Antibody Fv replacements against a GIY-YIG domain-containing protein

The target, a GIY-YIG domain-containing protein: MAKLDMEGPFPLNDAEIDRQVTRKSPGNYGLGYTKDNGTFIVEYVGRSDDDVNNRLHDWTGKKYKKFKYSYAANAKEAYEKECRNYHDFGGSDDLDNDIHPARPSGTSLKCPVCNH

The starting Fv, with heavy (H:) and light (L:) chains each numbered sequentially: VH: QVQLQQSGPRLVRPSQTLSLTCAISGDSVSNTKLAWSWIRQSPSRGLEWLGRTYYVYEWIDDYAVSVKSRITVNPDTSRNQFTLQLNSVTPEDTALYYCARNYREGNIFSGYFDYWGQGTLVTVSS VL: QSALTQPASVSGSPGQSITISCTGTSSVIGRRNYLSWYQQHPDKAPKVLLYEFSKRYSGVSSRFSGSKSGNTASLTISGLQAEDQADYHCSSKGRSHIYVFGGGTKLTVL

In silico complex, binder last:
Amino acid sequence: MAKLDMEGPFPLNDAEIDRQVTRKSPGNYGLGYTKDNGTFIVEYVGRSDDDVNNRLHDWTGKKYKKFKYSYAANAKEAYEKECRNYHDFGGSDDLDNDIHPARPSGTSLKCPVCNH
Amino acid sequence: QVQLQQSGPRLVRPSQTLSLTCAISGDSVSNTKLAWSWIRQSPSRGLEWLGRTYYVYEWIDDYAVSVKSRITVNPDTSRNQFTLQLNSVTPEDTALYYCARNYREGNIFSGYFDYWGQGTLVTVSS
Amino acid sequence: QSALTQPASVSGSPGQSITISCTGTSSVIGRRNYLSWYQQHPDKAPKVLLYEFSKRYSGVSSRFSGSKSGNTASLTISGLQAEDQADYHCSSKGRSHIYVFGGGTKLTVL
Repeated sequence: MAKLDMEGPFPLNDAEIDRQVTRKSPGNYGLGYTKDNGTFIVEYVGRSDDDVNNRLHDWTGKKYKKFKYSYAANAKEAYEKECRNYHDFGGSDDLDNDIHPARPSGTSLKCPVCNH
Repeated sequence: QVQLQQSGPRLVRPSQTLSLTCAISGDSVSNTKLAWSWIRQSPSRGLEWLGRTYYVYEWIDDYAVSVKSRITVNPDTSRNQFTLQLNSVTPEDTALYYCARNYREGNIFSGYFDYWGQGTLVTVSS
Repeated sequence: QSALTQPASVSGSPGQSITISCTGTSSVIGRRNYLSWYQQHPDKAPKVLLYEFSKRYSGVSSRFSGSKSGNTASLTISGLQAEDQADYHCSSKGRSHIYVFGGGTKLTVL
């Protein structure tokens, strides 16, 4: 069973994002919903290279009901975790994500899971 | 007003390369919220999506499996346009070719194309 | 040989309502598949009418509505007008960001 290793889930709205995600930091997030039995269903995975709070605000008002998040020490860690989350949850075949995570600007980093 | 204006030759001989250009006005080919596609239409196959290019810290392209070995879609930021190259054409590549635009949010592309070029009928014939 | 099946033609009289169907498997019309409808007049590019099954694109008349039941999406045009005579295409965003189109339906307004 794949796991995000993140805080949450929390309701996806502007107030809750600001209440929970209090640092300006790189990080990762998962978007989705909870089933009646409490299980969080991951629909989308993402990252921010500089401010995961700000990135989460881009998603309010869309179809997603809840979010999970985690901080990363830097853009490299956020990218590598996004890649693992993307592959662990089935990539574009099972997630709403249409494409593989993009490497941080100006880097030659490779996905730790596949040949990207 | 966003407009997509197509240009390119209308007759191509078998085994040669089909090349088309789509010039963009009212927006930028490097806009990170957009993706730029080629779609073709023929009586026998209907509408077919061929591929796209888009900018996310670097230029990325995606191609339909059916043409992946023969297709290249390239941006040209200096002229604010993007091109289609389809190699080794056969009469089955005869079609009306369109360029088209769609939105991108994060790693999700919209399910629809909101602006289309005027179309270019390309005939592949000896 | 489209993964999305539409009737080849439909017809209606001015003022009537008509419905065009678009049927696929769960891999092209399902929980994660976005479906759109396009109108195409002769010698013109397609123009998006609806997206995500039923949402109207900006500026599109409320006479155009959409629905989904199982693996079938439907476009309904109410108050049929002469300018509605056109080809109509459904389109789905499939797995791995591949777009597929239905074969098209020619609407004749009598």

All structures and binding effects here are computed predictions, not experimental results.

1. What happens when H:N107Y puts a tyrosine into CDR-H3? Predicted affinity falls, and the starting design remains the incumbent. H:Asn107 hydrogen-bonds to target Glu82, rests against Tyr44 and Ile99, and bonds through its backbone to Tyr44 and Asp98. The variant adopts a different pose, with the tyrosine against target Trp59, Lys62 and Tyr64, which suggests that it suits the original site poorly.

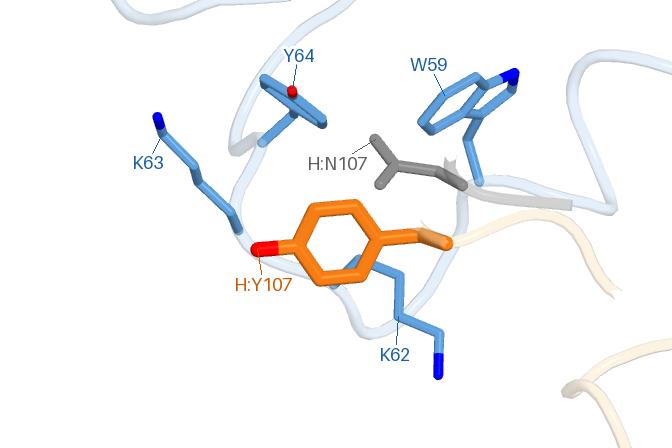
H:N107Y near target Trp59, Lys62 and Tyr64 (blue), with the old side chain gray, the new one orange and the old binder laid onto the new pose. Only one of the repeated predictions is pictured each time, with dashes for its possible hydrogen bonds; the description keeps to bonds found in a majority of the models.

2. Can the interface use the smaller residues of H:F109I/L:H97G? Computed binding goes up, and this variant becomes the incumbent. H:Ile109 keeps the backbone hydrogen bond to target Asp98 and the contact with Ile99, but no longer packs against Asp98. L:Gly97 only grazes Asp98, whose backbone the histidine bonded. Nearby, H:Glu105 trades an approach to the like-charged target Asp58 for a salt bridge with Lys62. Less bulk may let the loops settle, though neither replacement can be credited alone.

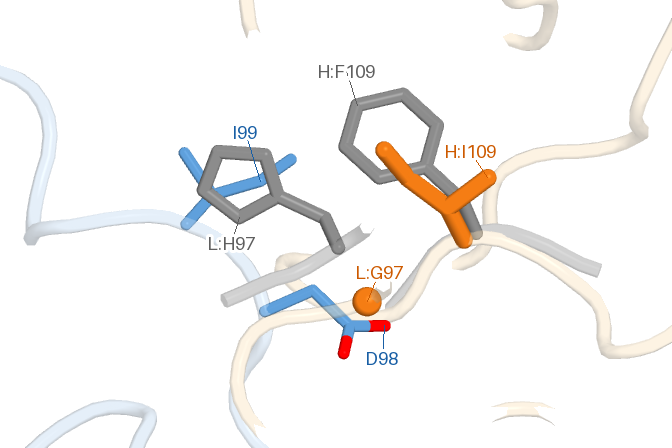
H:F109I/L:H97G beside target Asp98 and Ile99.

3. How about H:R104K/H:N107T, which preserves charge and polarity? Predicted affinity decreases sharply, so the incumbent stays. H:Lys104 loses the arginine's contact with target Ile99. H:Thr107 hydrogen-bonds to target Tyr44 and Asn97 but no longer to Glu82, perhaps because it is too short. Salt bridges to target Lys62 and Asp94 also disappear, and the cost cannot be divided between the replacements.

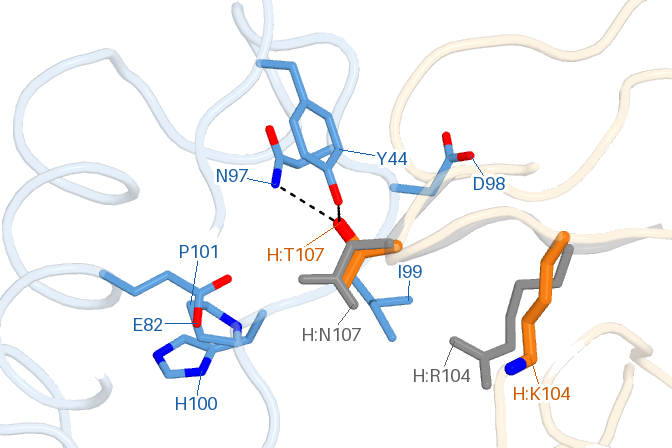
H:R104K/H:N107T among target Tyr44, Glu82, Asn97 and Ile99.

4. What comes of exchanging a charge for a ring in CDR-H2, with H:E58Y? Computed binding is about the same, and the glutamate is retained. Its salt bridge with target Arg103 gives way to tyrosine packing against Ala102 and Arg103, possibly an even trade.

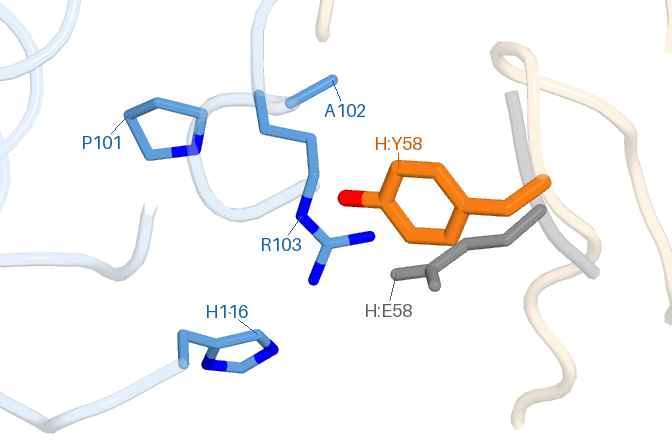
H:E58Y beside target Pro101, Ala102 and Arg103.

5. And the opposite exchange next door, H:Y57E? This replacement is expected to help, and it joins the incumbent. The tyrosine lay against target Ala102 and Ser105, whereas the glutamate lies against Arg103 and Ser105. An acid plausibly suits the neighborhood of that positive arginine, although no salt bridge appears between them. H:Ile109 also gains packing against target Asp98.

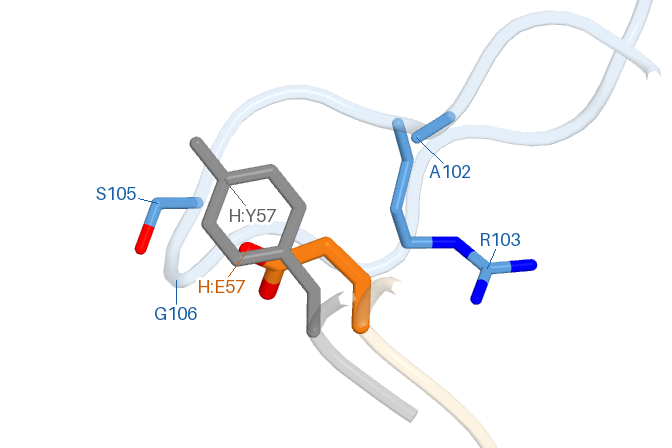
H:Y57E with target Ala102, Arg103 and Ser105.

6. What does the broader change H:G106L/H:N107D/H:I108R/L:R95E do? The variant is far inferior by the computed score and is dropped. No reliable pose emerges, so only the old contacts offer clues. H:Asp107 would bring negative charge to target Glu82, as L:Glu95 would to Asp93, and H:Arg108 would put a charge where isoleucine meets target Tyr44 and Trp59. Any of these, or the added bulk of H:Leu106, could contribute.

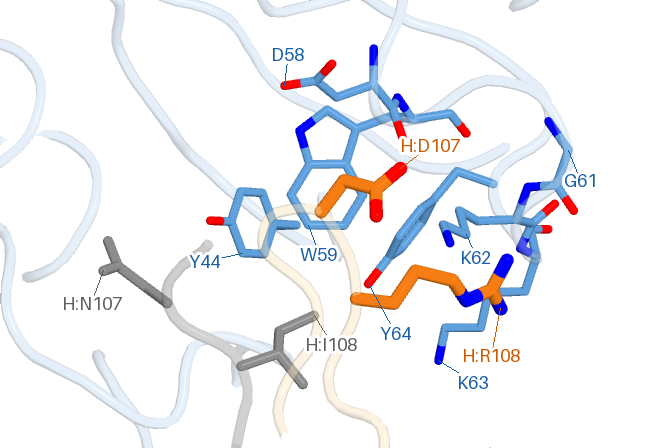
H:N107D/H:I108R laid onto the earlier design's pose, near target Tyr44, Trp59 and Tyr64.

7. Does a ring without a hydroxyl, H:N107F, suit CDR-H3? Predicted affinity falls steeply, and the asparagine stays. Phenylalanine keeps backbone bonds to target Tyr44 and Asp98 and extends its packing to Pro101 and Ala102, but it cannot hydrogen-bond to Glu82. Salt bridges to target Lys62 and Asp96 vanish too. The extra nonpolar contact apparently does not repay the polar losses.

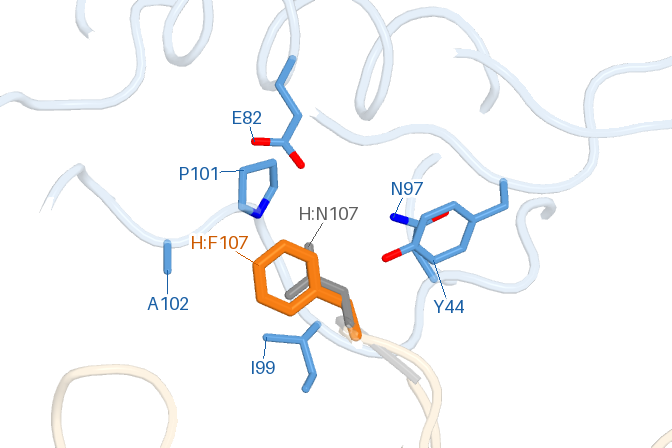
H:N107F among target Tyr44, Glu82, Ile99 and Pro101.

8. Where does the conservative pair L:L35V/L:R95K lead? Computed binding goes down, leaving the incumbent in place. Neither L:Leu35 nor the valine touches the target steadily, and L:Lys95 rests against target Asp93 just as the arginine did. L:Arg32 loses its salt bridge with target Asp96, hinting at a shift in CDR-L1, but the contacts do not establish a cause.

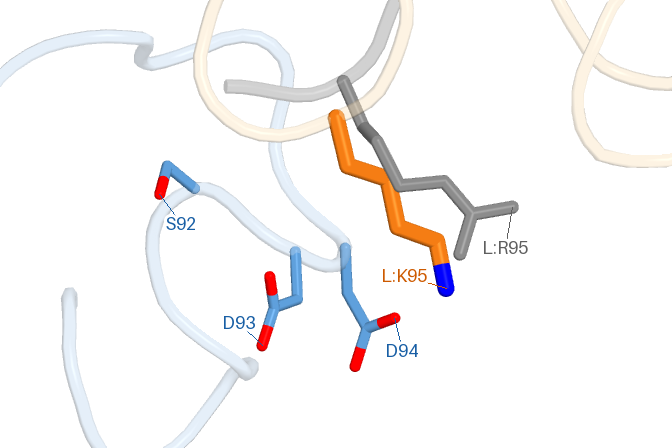
L:R95K beside target Ser92, Asp93 and Asp94.

9. What should we expect from H:I108L/L:G97Q? The pair is expected to hurt badly and is set aside. H:Leu108 meets the same target residues as the isoleucine: Tyr44, Trp59 and Asp96. L:Gln97 loses the backbone hydrogen bond that glycine makes to target Asp98 in the incumbent, and L:Ser96 loses a bond to target Ser92. A larger residue may disturb this turn of CDR-L3, though leucine's different branching could matter too.

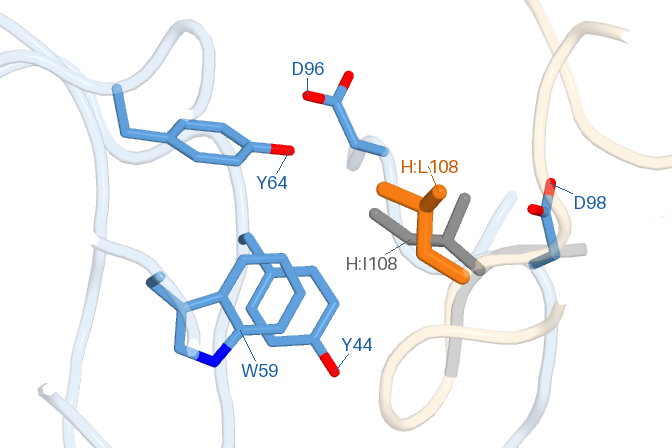
H:I108L with target Tyr44, Trp59 and Asp96.

10. How does H:Y54L/L:R31D/L:N33D/L:Y34F fare, with its new acids in CDR-L1? Predicted affinity increases, making this variant the incumbent. L:Asp31 gives up the arginine's contacts with target Tyr33, Glu43 and Lys63, while L:Asp33 forms a salt bridge with Lys63 where asparagine had no steady contact. H:Leu54 only brushes target Ile99, and L:Phe34 loses the tyrosine's marginal contacts. Elsewhere, L:Arg95 gains a salt bridge with target Asp96 and a bond to the Leu95 backbone. The new pairings may outweigh the losses, but no replacement is tested alone.

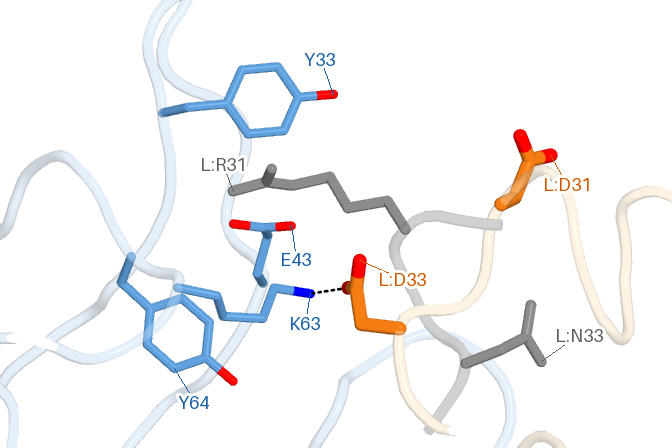
L:R31D/L:N33D near target Tyr33, Glu43 and Lys63.

11. What follows from L:V28L/L:F53V/L:R95K/L:S96G? Predicted affinity holds roughly level, and the incumbent is kept. The first two positions make no lasting target contact before or after. L:Lys95 retains only the packing against target Asp93, and L:Gly96 only the backbone bond to Ser92. L:Arg32 and L:Asp33 also lose their salt bridges with target Asp96 and Lys63. The contacts do not explain why these losses cost so little.

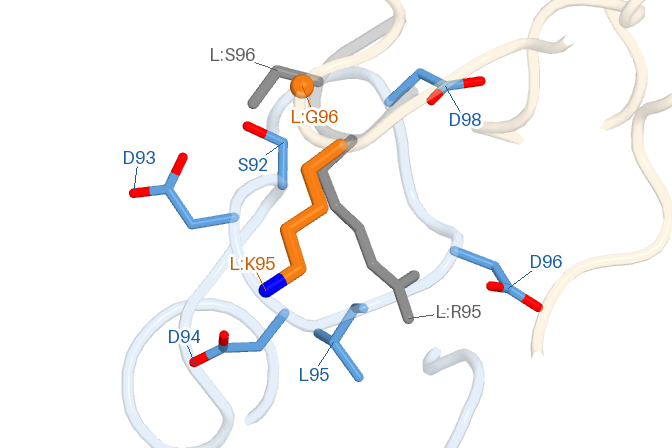
L:R95K/L:S96G along target Ser92, Asp93, Leu95 and Asp96.

12. Is there room for a lysine and a threonine, as in H:I108K/L:S96T? By the computed score this variant is inferior, and it is not kept. H:Lys108 still touches target Tyr44 but leaves Trp59 and Asp96. L:Thr96 keeps the backbone bond to target Ser92 and merely rests against Asp93, while L:Arg95 loses its links to Leu95 and Asp96. A flexible, charged side chain probably covers the aromatic patch less well than isoleucine, though the threonine may share responsibility.

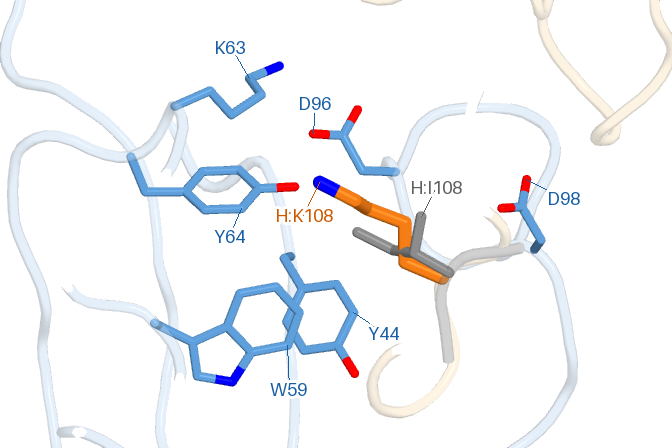
H:I108K near target Tyr44, Trp59 and Asp96.

13. What does L:S96G do by itself? Computed binding hardly moves, so the serine remains. Glycine loses the side-chain hydrogen bonds to target Ser92 and Asp93 while preserving the backbone pairing with Ser92. The hydroxyl therefore seems to add little, perhaps because water serves those partners equally well.

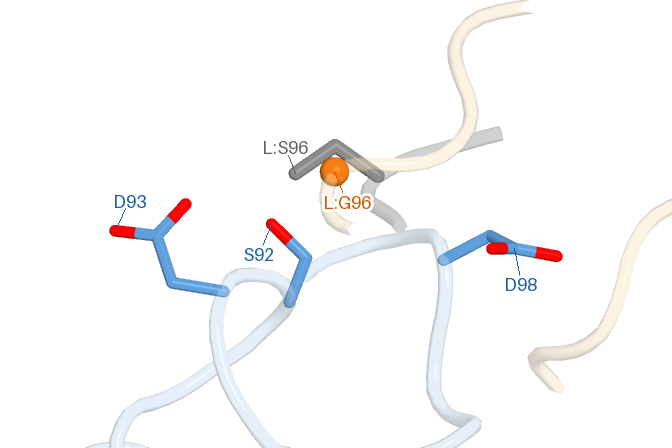
L:S96G beside target Ser92, Asp93 and Asp98.

14. What if H:E105I makes a charged CDR-H3 position hydrophobic? The replacement is expected to make little difference and is not adopted. The salt bridge with target Lys62 is exchanged for packing against Trp59. This position appears able to use either neighbor.

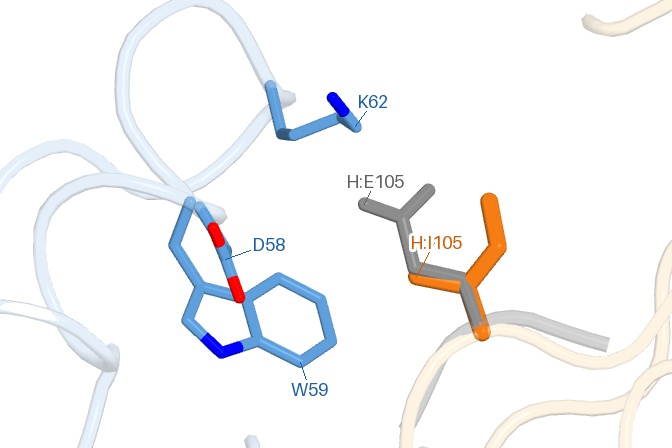
H:E105I with target Asp58, Trp59 and Lys62.

15. Can a nonpolar residue of similar size stand in for asparagine, as in H:N107L? Predicted affinity decreases, and the incumbent stands. Leucine preserves the backbone bonds and packing, even adding contact with target Pro101 and a backbone bond to Ile99. Only the hydrogen bond to target Glu82 is lost, which strongly suggests that the amide matters beyond its size.

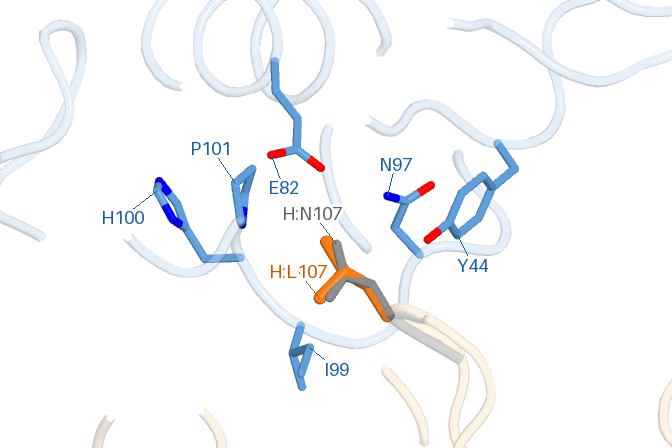
H:N107L among target Tyr44, Glu82, Ile99 and Pro101.

16. What is the effect of trimming a CDR-H2 acid with H:E58S? Computed binding is essentially unchanged, and the glutamate stays. Serine loses the salt bridge with target Arg103 and finds no other steady partner. Neighboring H:Glu57 takes up a bridge with that arginine, which probably compensates.

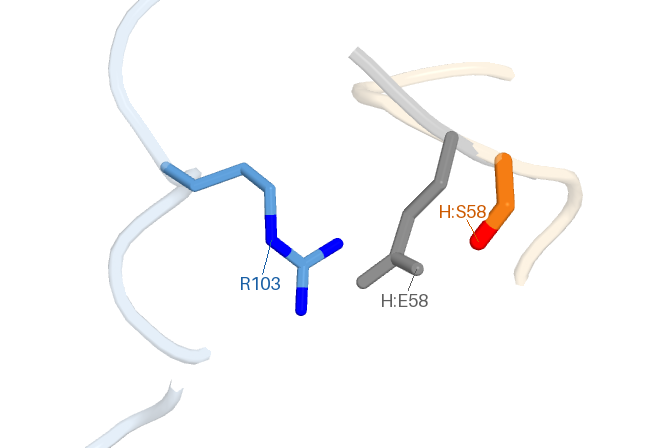
H:E58S beside target Arg103.

The best design overall comes from variant 10 and carries H:Y54L/H:Y57E/H:F109I/L:R31D/L:N33D/L:Y34F/L:H97G. Its predicted affinity is far above that of the start, and its interface is modelled with confidence.

Its sequence: VH: QVQLQQSGPRLVRPSQTLSLTCAISGDSVSNTKLAWSWIRQSPSRGLEWLGRTLYVEEWIDDYAVSVKSRITVNPDTSRNQFTLQLNSVTPEDTALYYCARNYREGNIISGYFDYWGQGTLVTVSS VL: QSALTQPASVSGSPGQSITISCTGTSSVIGDRDFLSWYQQHPDKAPKVLLYEFSKRYSGVSSRFSGSKSGNTASLTISGLQAEDQADYHCSSKGRSGIYVFGGGTKLTVL

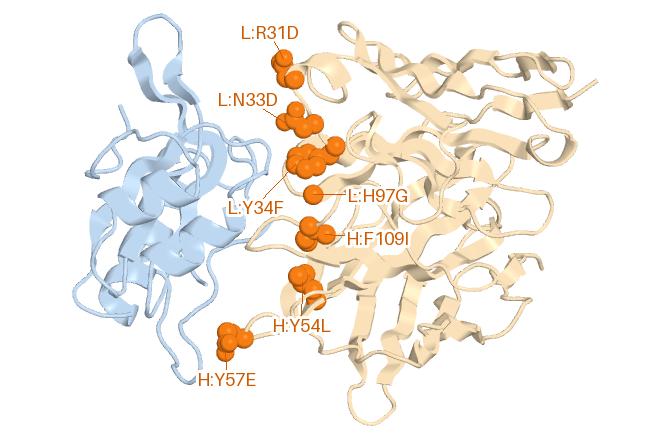
The whole final complex, with the target pale blue, the binder pale orange and side chains that differ from the start as orange spheres.

What, then, does this target want? Above all, the predictions favor a CDR-H3 with H:Asn107 offering its amide to target Glu82, hydrophobic H:Ile108 against Tyr44 and Trp59, and backbone bonds to Asp98. They favor the smaller H:Ile109 and L:Gly97, taken together, beside target Asp98, which also pairs with L:Lys93. In CDR-H2 they favor an acid, H:Glu57, near target Arg103.

The preferred light chain sets L:Arg32 and L:Arg95 against target Asp96 and L:Asp33 against Lys63, although one variant loses these bridges at no clear predicted cost. H:Glu58, H:Glu105 and L:Ser96 tolerate the single replacements tried. The predictions argue against replacing H:Asn107 with aromatic or aliphatic residues, even when they add packing. Less certainly, since these occur only in combinations, they also argue against threonine or aspartate there, a charge in place of H:Ile108, and bulk in place of L:Gly97.